User: The target is a GIY-YIG domain-containing protein from Veillonella.

Target sequence: MSQFYTYMVECADGSLYTGWTVDLKQRVAAHNGEIPGGSKYTRTRRPVSLVWFTAFDRKQDAQSMEYQVKRMPREQKRALVAAFAKANPTLIDDILQGV

Starting nanobody, numbered sequentially along its chain: EVQLVESGGGLVQPGGSLRLSCAASGFTFSIFNEIHWVRRAPGKGEELVARLDLYNGKTYYADSVKGRFTISADISKNTAYLQMNSLRVEDTAVYYCARVFLGVPAGLSNSGLSHWGQGTLVTVSS

This is the structural model for those sequences.
Amino acid sequence: MSQFYTYMVECADGSLYTGWTVDLKQRVAAHNGEIPGGSKYTRTRRPVSLVWFTAFDRKQDAQSMEYQVKRMPREQKRALVAAFAKANPTLIDDILQGV
Amino acid sequence: EVQLVESGGGLVQPGGSLRLSCAASGFTFSIFNEIHWVRRAPGKGEELVARLDLYNGKTYYADSVKGRFTISADISKNTAYLQMNSLRVEDTAVYYCARVFLGVPAGLSNSGLSHWGQGTLVTVSS
């Protein structure tokens, strides 16, 4: 199953970083410095935790969603994270444990 | 090619039953999807009839159909269903199914990310 994810991580300073990836577990590990990669933004704001994602069948859809979410005001991003956690209380743990 | 094909519509008398099907091709339903059934009656806008979250199994039904309609899915057949019982003349509409991605922000789901079928007509009449 080919999946392309748009995601947000919450950084240690409370800020949110938006990205896309084909592998959420590896991408979060990279942001946290556990493997090579990550981003300049998150490198100085570790640890980070995955707080939201969505999954698409096509890369362009994940990239389009990333662009749109990046443009959202911070309060809207926070509301999205809160709603995701309320609706899906175990999903992030399931994804990070079982990929 | 991503496609959803609705079937099972037709003419039925008040009090009757129909089961609508929504067969998916070009993708497989997954825990990252919601399934929606939406209807459009003549001269009216769209009404969300039922919603199924494939991750947790939670459902939503419009008040107008609650207790009479049941949404379900059979992942092994890549097909969703709407069981419609105790049909009323007011249920006459074209019924559409849609695949909606889990977690997509409200308002953004209409930006070309939702996939819809062609619709199936349900007519409830004596």
């Amino acid at each position: 199953m080919s999946q392309f994810y748009t995601y947000m991580v919450e950084c240690a300073d409370g800020s949110l970083y938006t990205g896309w990836t084909v592998d959420l577990k590896q991408r979060v590990a990279a942001h946290n410095g556990e493997i090579p990669g990550g981003s300049k933004y998150t490198r100085t704001r570790r640890p980070v935790s995955l707080v939201w994602f969505t999954a698409f069948d096509r890369k362009q859809d994940a990239q389009s969603m990333e662009y749109q979410v990046k443009r959202m005001p911070r309060e809207q991003k926070r509301a999205l994270v809160a709603a995701f956690a309320k609706a899906n209380p175990t999903l992030i743990d399931d994804i990070l444990q079982g990929v | 090619e991503v496609q959803l094909v609705e079937s099972g519509g037709g003419l039925v008398q008040p009090g009757g039953s129909l089961r609508l099907s929504c067969a998916a091709s070009g993708f497989t339903f997954s825990i990252f999807n919601e399934i929606h059934w939406v209807r459009r009656a003549p001269g009216k806008g769209e009404e969300l009839v039922a919603r199924l979250d494939l991750y947790n199994g939670k459902t939503y039904y419009a008040d107008s159909v609650k207790g009479r309609f049941t949404i379900s899915a059979d992942i092994s057949k890549n097909t969703a269903y709407l069981q419609m019982n105790s049909l009323r003349v007011e249920d006459t509409a074209v019924y559409y199914c849609a695949r909606v991605f889990l977690g997509v922000p409200a308002g953004l789901s209409n930006s070309g990310l939702s996939h819809w079928g062609q619709g199936t007509l349900v007519t409830v009449s004596s």

Reply: All structures and changes in binding here are predictions, not measurements.

User: For binding, is the nanobody variant Tyr55→Thr + Val104→Trp + Pro105→Met an upgrade or a downgrade?

Reply: A predicted downgrade, so the start remains the incumbent, the design to beat. Originally, Tyr55 hydrogen-bonds to target Asp94, while Val104 and Pro105 rest against target Met65. The variant cannot be placed reliably, leaving the cause open.

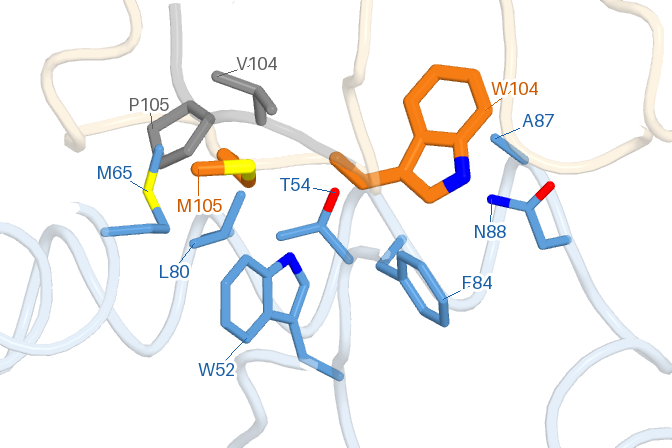
Val104→Trp + Pro105→Met overlaid on the earlier pose, with old side chains gray, new ones orange and target residues, including Met65 and Leu80, blue. These views use one predicted model apiece and draw its polar contacts as dashes; the discussion ignores those that don't recur across predictions.

User: Does Phe101→Tyr + Leu113→Phe improve recognition of the target?

Reply: Yes, predicted recognition improves greatly, making this the incumbent. In CDR3, Tyr101 keeps the packing against target Ala55 and Phe56 and adds a hydrogen bond to Asp57. Phe113 covers target Phe56 and Asp61, as leucine did, but also reaches Ser64 and Met65. Either gain could outweigh the hydrogen bonds lost from CDR2.

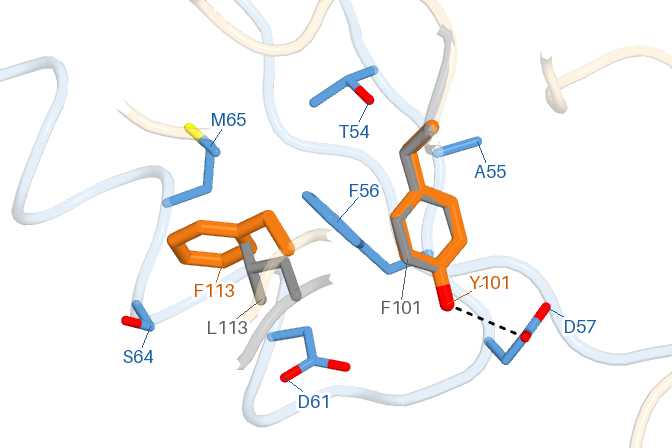
Phe101→Tyr + Leu113→Phe beside target Phe56, Asp57 and Met65.

User: Evaluate the effect of Tyr55→Trp + Arg99→Gly on affinity.

Reply: Predicted affinity decreases sharply. No dependable complex emerges, but glycine cannot keep Arg99's salt bridge to target Asp57, and tryptophan lacks tyrosine's hydroxyl for bonding to target Asp94.

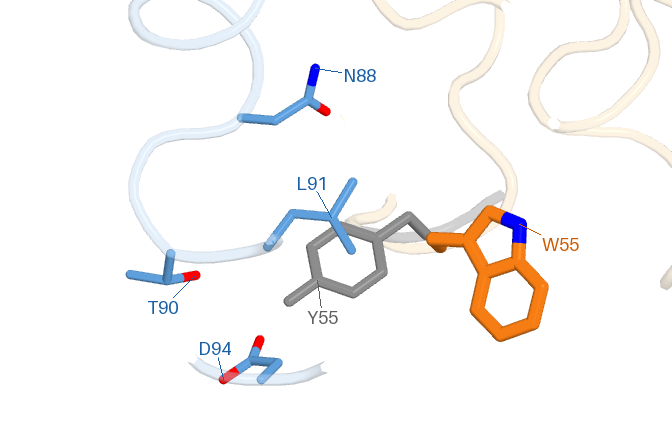
Tyr55→Trp overlaid on the earlier pose near target Leu91 and Asp94.

User: Does Tyr101→Phe + Leu102→Val + Gly107→Glu leave affinity intact?

Reply: No, predicted affinity actually increases, and this becomes the incumbent. Glu107 hydrogen-bonds to target Gln76, where glycine had no lasting contact. Phe101 trades the hydrogen bond to target Asp57 for packing. Val102 keeps the backbone bond to target Thr54 but loses leucine's contacts with Phe84 and Leu91. The new polar contact may help, though no mutation is isolated.

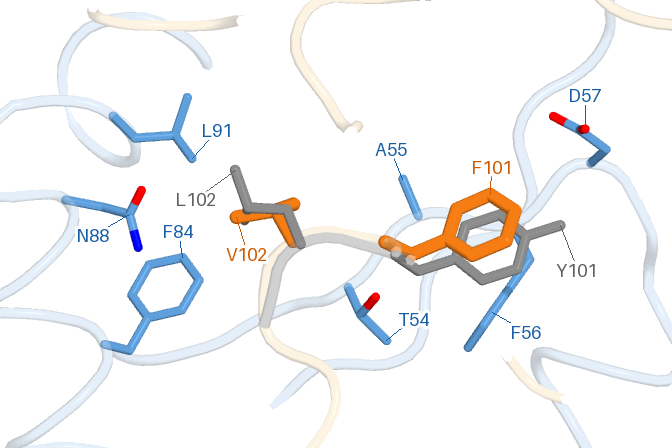
Leu102→Val + Tyr101→Phe beside target Thr54, Asp57 and Phe84.

User: Is Ile31→Arg + Val102→Ile + Phe113→Gly an upgrade or a downgrade?

Reply: A downgrade in predicted binding. Arg31 gains a hydrogen bond to the backbone of target Val99, and Ile102 reaches target Asn88. Glycine, however, gives up Phe113's packing against target Phe56, Ser64 and Met65, which plausibly costs more.

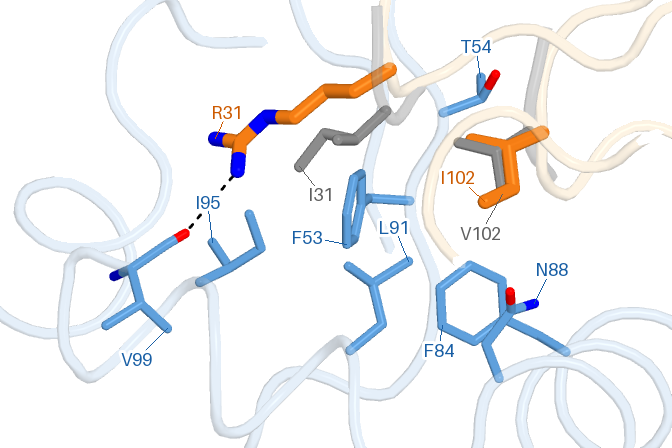
Val102→Ile + Ile31→Arg with target Thr54, Asn88 and Val99.

User: Does Phe32→Met + Val102→Ser + Phe113→Lys confer better recognition?

Reply: No, predicted recognition is much worse. The variant's placement is uncertain, but it lacks the rings that cover target Phe53 and Ile95 from position 32, and target Phe56 and Met65 from position 113. Flexible chains may fit these surfaces poorly.

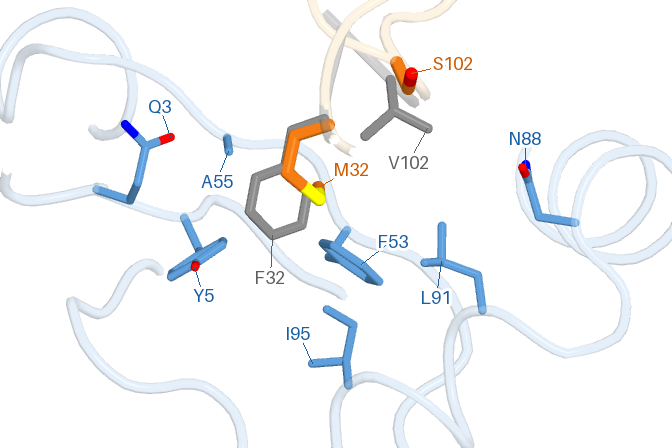
Phe32→Met + Val102→Ser near target Phe53, Asn88 and Ile95.

User: How does Tyr55→Val + Leu108→Trp affect affinity?

Reply: Computed affinity falls steeply. Trp108 adds target Met72 to leucine's contacts with Met65 and Gln68, while binder Pro105 loses that same methionine. Val55 only grazes target Leu91 and cannot hydrogen-bond to Asp94. Either mutation could be responsible.

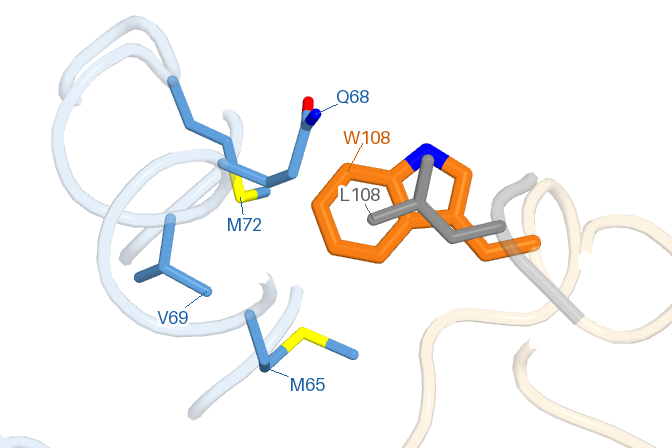
Leu108→Trp beside target Met65, Gln68 and Met72.

User: Is affinity intact after Ile31→Leu + Phe32→Gln + Tyr55→Ala?

Reply: No, predicted affinity drops heavily, with no trustworthy structure to inspect. Ile31 has no stable contact to lose, so the likelier causes are removing Phe32 from target Phe53 and Ile95, and Tyr55 from target Leu91 and Asp94.

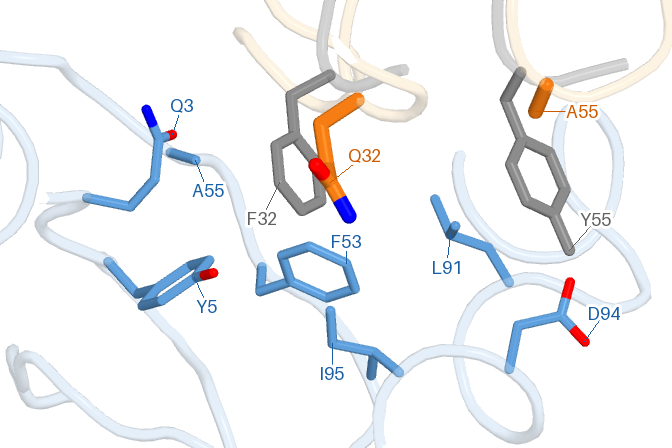
Phe32→Gln + Tyr55→Ala near target Phe53, Leu91 and Asp94.

User: Is Gly103→Leu + Glu107→Leu a step up or down?

Reply: A large step down in modelled binding. Leu103 keeps the backbone bond to target Trp52 and meets Met65, while Leu107 exchanges the bond to target Gln76 for contact with Ala83 and Ala87. The nanobody shifts, perhaps to accommodate bulk at 103, and its Phe32 and Tyr55 lose some established packing.

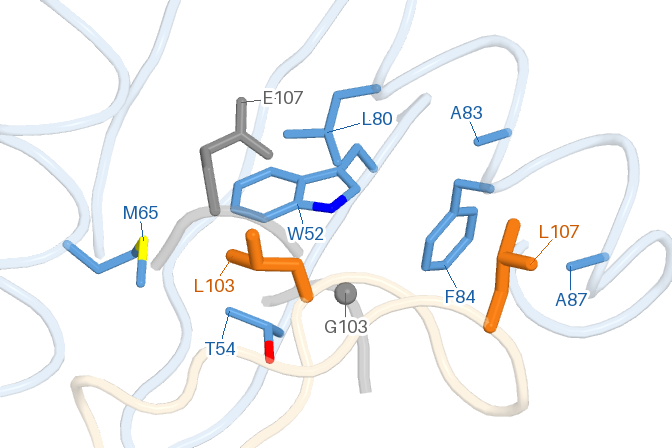
Gly103→Leu + Glu107→Leu with target Trp52, Met65, Ala83 and Ala87.

User: Does Tyr55→Met improve recognition?

Reply: No, predicted recognition worsens. Methionine still lies against target Leu91 but loses both the packing and the hydrogen bond with Asp94. This lone mutation suggests that hydrophobic contact cannot replace a ring bearing a hydroxyl.

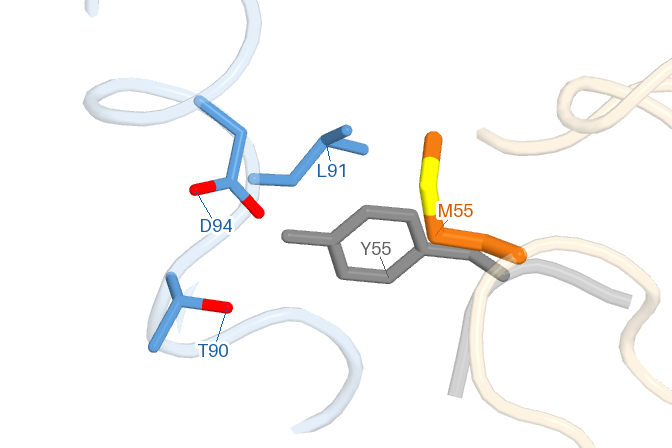
Tyr55→Met beside target Thr90, Leu91 and Asp94.

User: Evaluate the effect of Val102→Ile + Val104→Ile on affinity.

Reply: Predicted affinity decreases. Ile102 keeps its backbone bond to target Thr54 and adds contact with Asn88. Ile104 retains target Phe56 but loses Met65, so a larger side chain does not necessarily pack more fully.

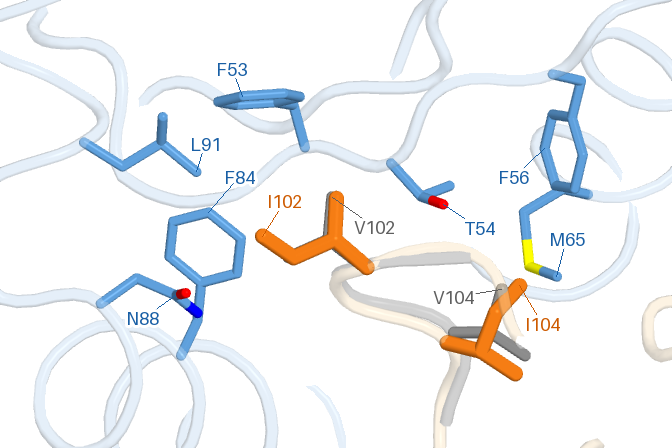
Val102→Ile + Val104→Ile with target Phe56, Met65 and Asn88.

User: Does Tyr55→Glu + Arg99→Ala + Phe113→Trp leave affinity intact?

Reply: No, computed affinity drops sharply, and the binding mode is unresolved. Alanine removes the salt bridge to target Asp57, and Glu55 may repel target Asp94, tyrosine's former partner. Trp113 cannot be judged separately.

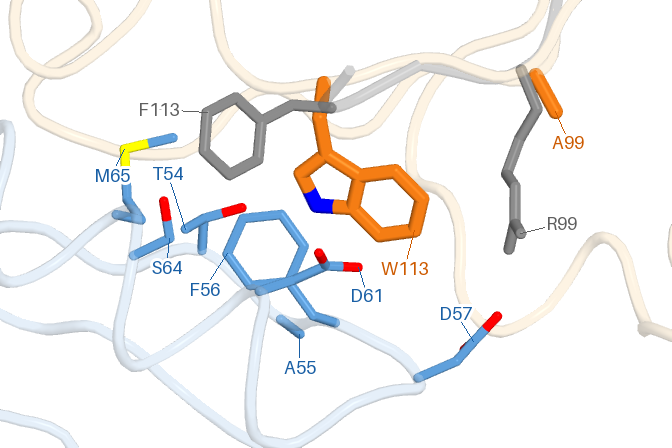
Phe113→Trp + Arg99→Ala overlaid on the earlier pose near target Phe56, Asp57 and Met65.

User: Is Tyr55→Phe + Val102→Tyr + Val104→Ser an upgrade or a downgrade?

Reply: A major predicted downgrade. Without a reliable structure, chemistry only suggests causes: Phe55 has no hydroxyl for target Asp94, Ser104 offers less nonpolar surface to target Phe56 and Met65, and bulky Tyr102 might disturb the backbone bond to target Thr54.

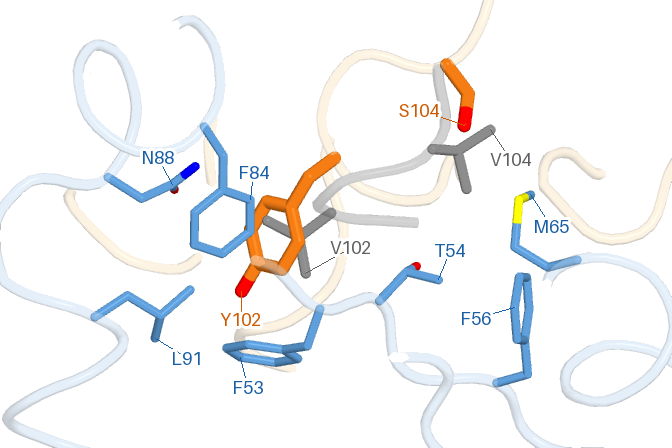
Val102→Tyr + Val104→Ser overlaid on the earlier pose near target Thr54, Phe56 and Met65.

User: Does Val102→Thr + Pro105→Tyr confer improved recognition?

Reply: No, modelled recognition worsens greatly. Thr102 preserves the backbone bond to target Thr54. Tyr105 keeps target Leu80 but leaves Met65 and Met72 for Ala83, Phe84 and a hydrogen bond to Asn88. Binder Val104 also loses its packing, suggesting that proline's rigidity helps seat the loop.

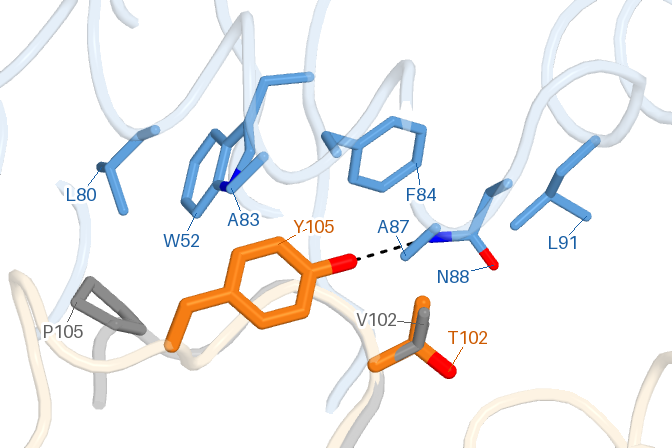
Pro105→Tyr + Val102→Thr with target Leu80, Phe84 and Asn88.

User: What does Asp53→Ile do to affinity?

Reply: Predicted affinity increases, giving a new incumbent. Aspartate only brushes target Ala87 and Asn88, whereas isoleucine settles against Ala87. Binder Lys58 also gains a hydrogen bond to the backbone of target Lys86, and Val102 reaches target Phe84. A nonpolar side chain probably suits alanine's methyl group better than an unpaired charge does.

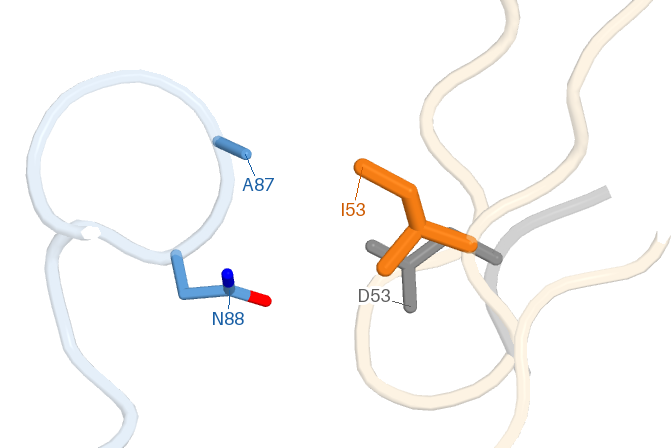
Asp53→Ile beside target Ala87 and Asn88.

User: Does Phe101→Val leave affinity intact?

Reply: No, predicted affinity drops steeply. The ring spans target Ala55, Phe56 and Asp57, while valine scarcely reaches Thr54 and Ala55. CDR2 also loses contacts with target Ala87 and Asp94, so the ring may position the wider interface.

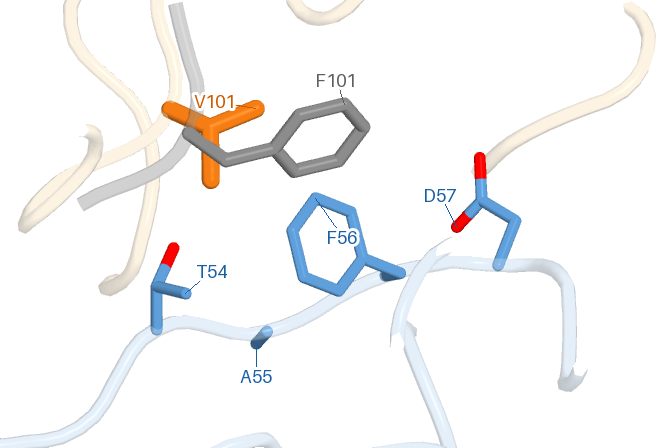
Phe101→Val beside target Ala55, Phe56 and Asp57.

User: Is Ile53→Asn + Val102→Ile an upgrade or a downgrade?

Reply: A downgrade in computed binding. Asn53 swaps packing against target Ala87 for a hydrogen bond to Asn88, and Ile102 touches target Asn88 instead of Phe84. The new contacts apparently do not repay the nonpolar ones lost.

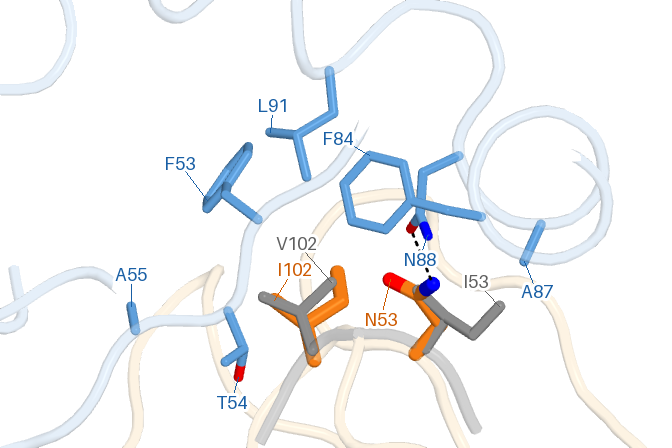
Val102→Ile + Ile53→Asn with target Phe84, Ala87 and Asn88.

User: Does Lys58→Ser + Val102→Ile + Phe113→Gly improve recognition?

Reply: No, predicted recognition is far poorer. Ser58 loses the bond to the backbone of target Lys86, and Ile102 again trades target Phe84 for Asn88. Gly113 merely skims target Asp61, leaving Phe56, Ser64 and Met65 without the ring. These losses probably add up.

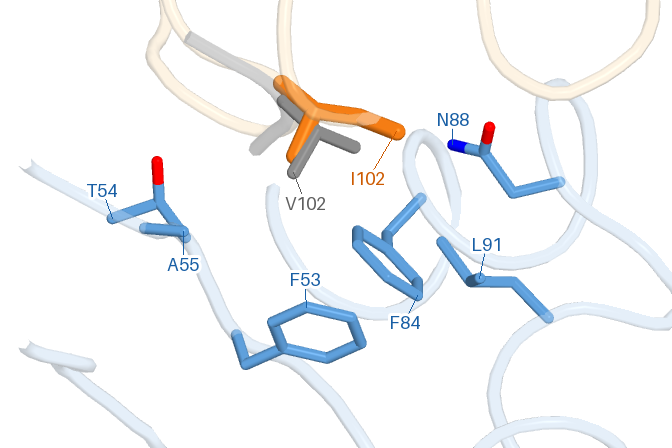
Val102→Ile beside target Thr54, Phe84 and Asn88.

User: Evaluate the effect of Phe101→Tyr + Gly103→Gln + Val104→Tyr on affinity.

Reply: Predicted affinity decreases greatly, and no credible arrangement emerges. Tyr101 belongs to an earlier incumbent, so suspicion falls on the added bulk at Gly103, whose backbone bonds to target Trp52, and at Val104, which sits against target Phe56 and Met65.

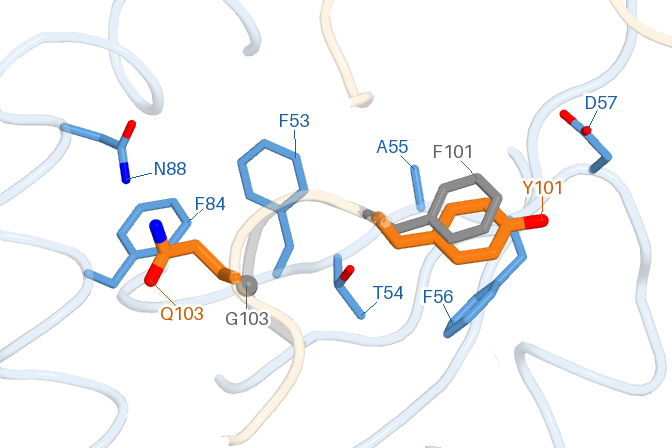
Gly103→Gln + Phe101→Tyr near target Thr54, Phe56 and Asp57.

User: Which design is best overall?

Reply: The incumbent carrying Asp53→Ile + Leu102→Val + Gly107→Glu + Leu113→Phe. It is predicted to bind far better than the start, with a confidently modelled interface.

Final sequence: EVQLVESGGGLVQPGGSLRLSCAASGFTFSIFNEIHWVRRAPGKGEELVARLILYNGKTYYADSVKGRFTISADISKNTAYLQMNSLRVEDTAVYYCARVFVGVPAELSNSGFSHWGQGTLVTVSS

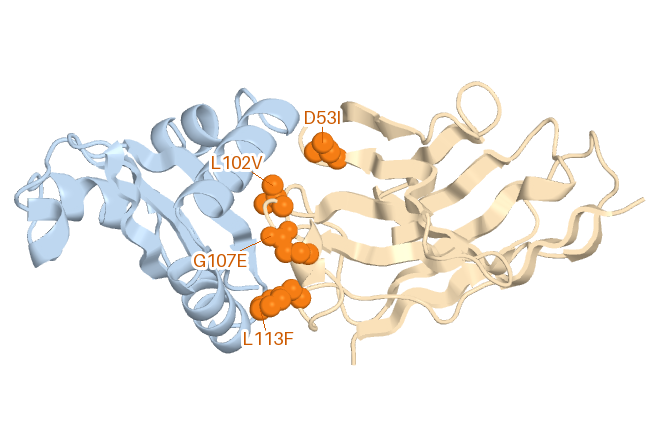
The final complex, with the target pale blue, the binder pale orange and side chains that differ from the start as orange spheres.

User: What does this target want from a binder?

Reply: The predictions favor aromatic rings around target Phe56, supplied by binder Phe101 and Phe113, and a tyrosine at binder position 55 that both touches target Leu91 and hydrogen-bonds to Asp94. They also favor nonpolar Ile53 against target Ala87. Single mutations support the choices at 53, 55 and 101; the rest is inferred from contacts and combined changes.

In CDR3, the favored design has backbone bonds from Val102 and Gly103 to the target strand at Thr54 and Trp52, with Val104, Pro105 and Leu108 gathered around target Met65. In CDR1, Phe32 covers target Phe53 and Ile95. Polar contacts complete the site: Arg99 to target Asp57, Glu107 to target Gln76, and Asn56 and Lys58 to the target backbone.

The predictions argue against stripping those rings, removing the salt bridge or enlarging binder positions 103 to 105. Variants that gain new contacts while giving up this core packing generally fare worse.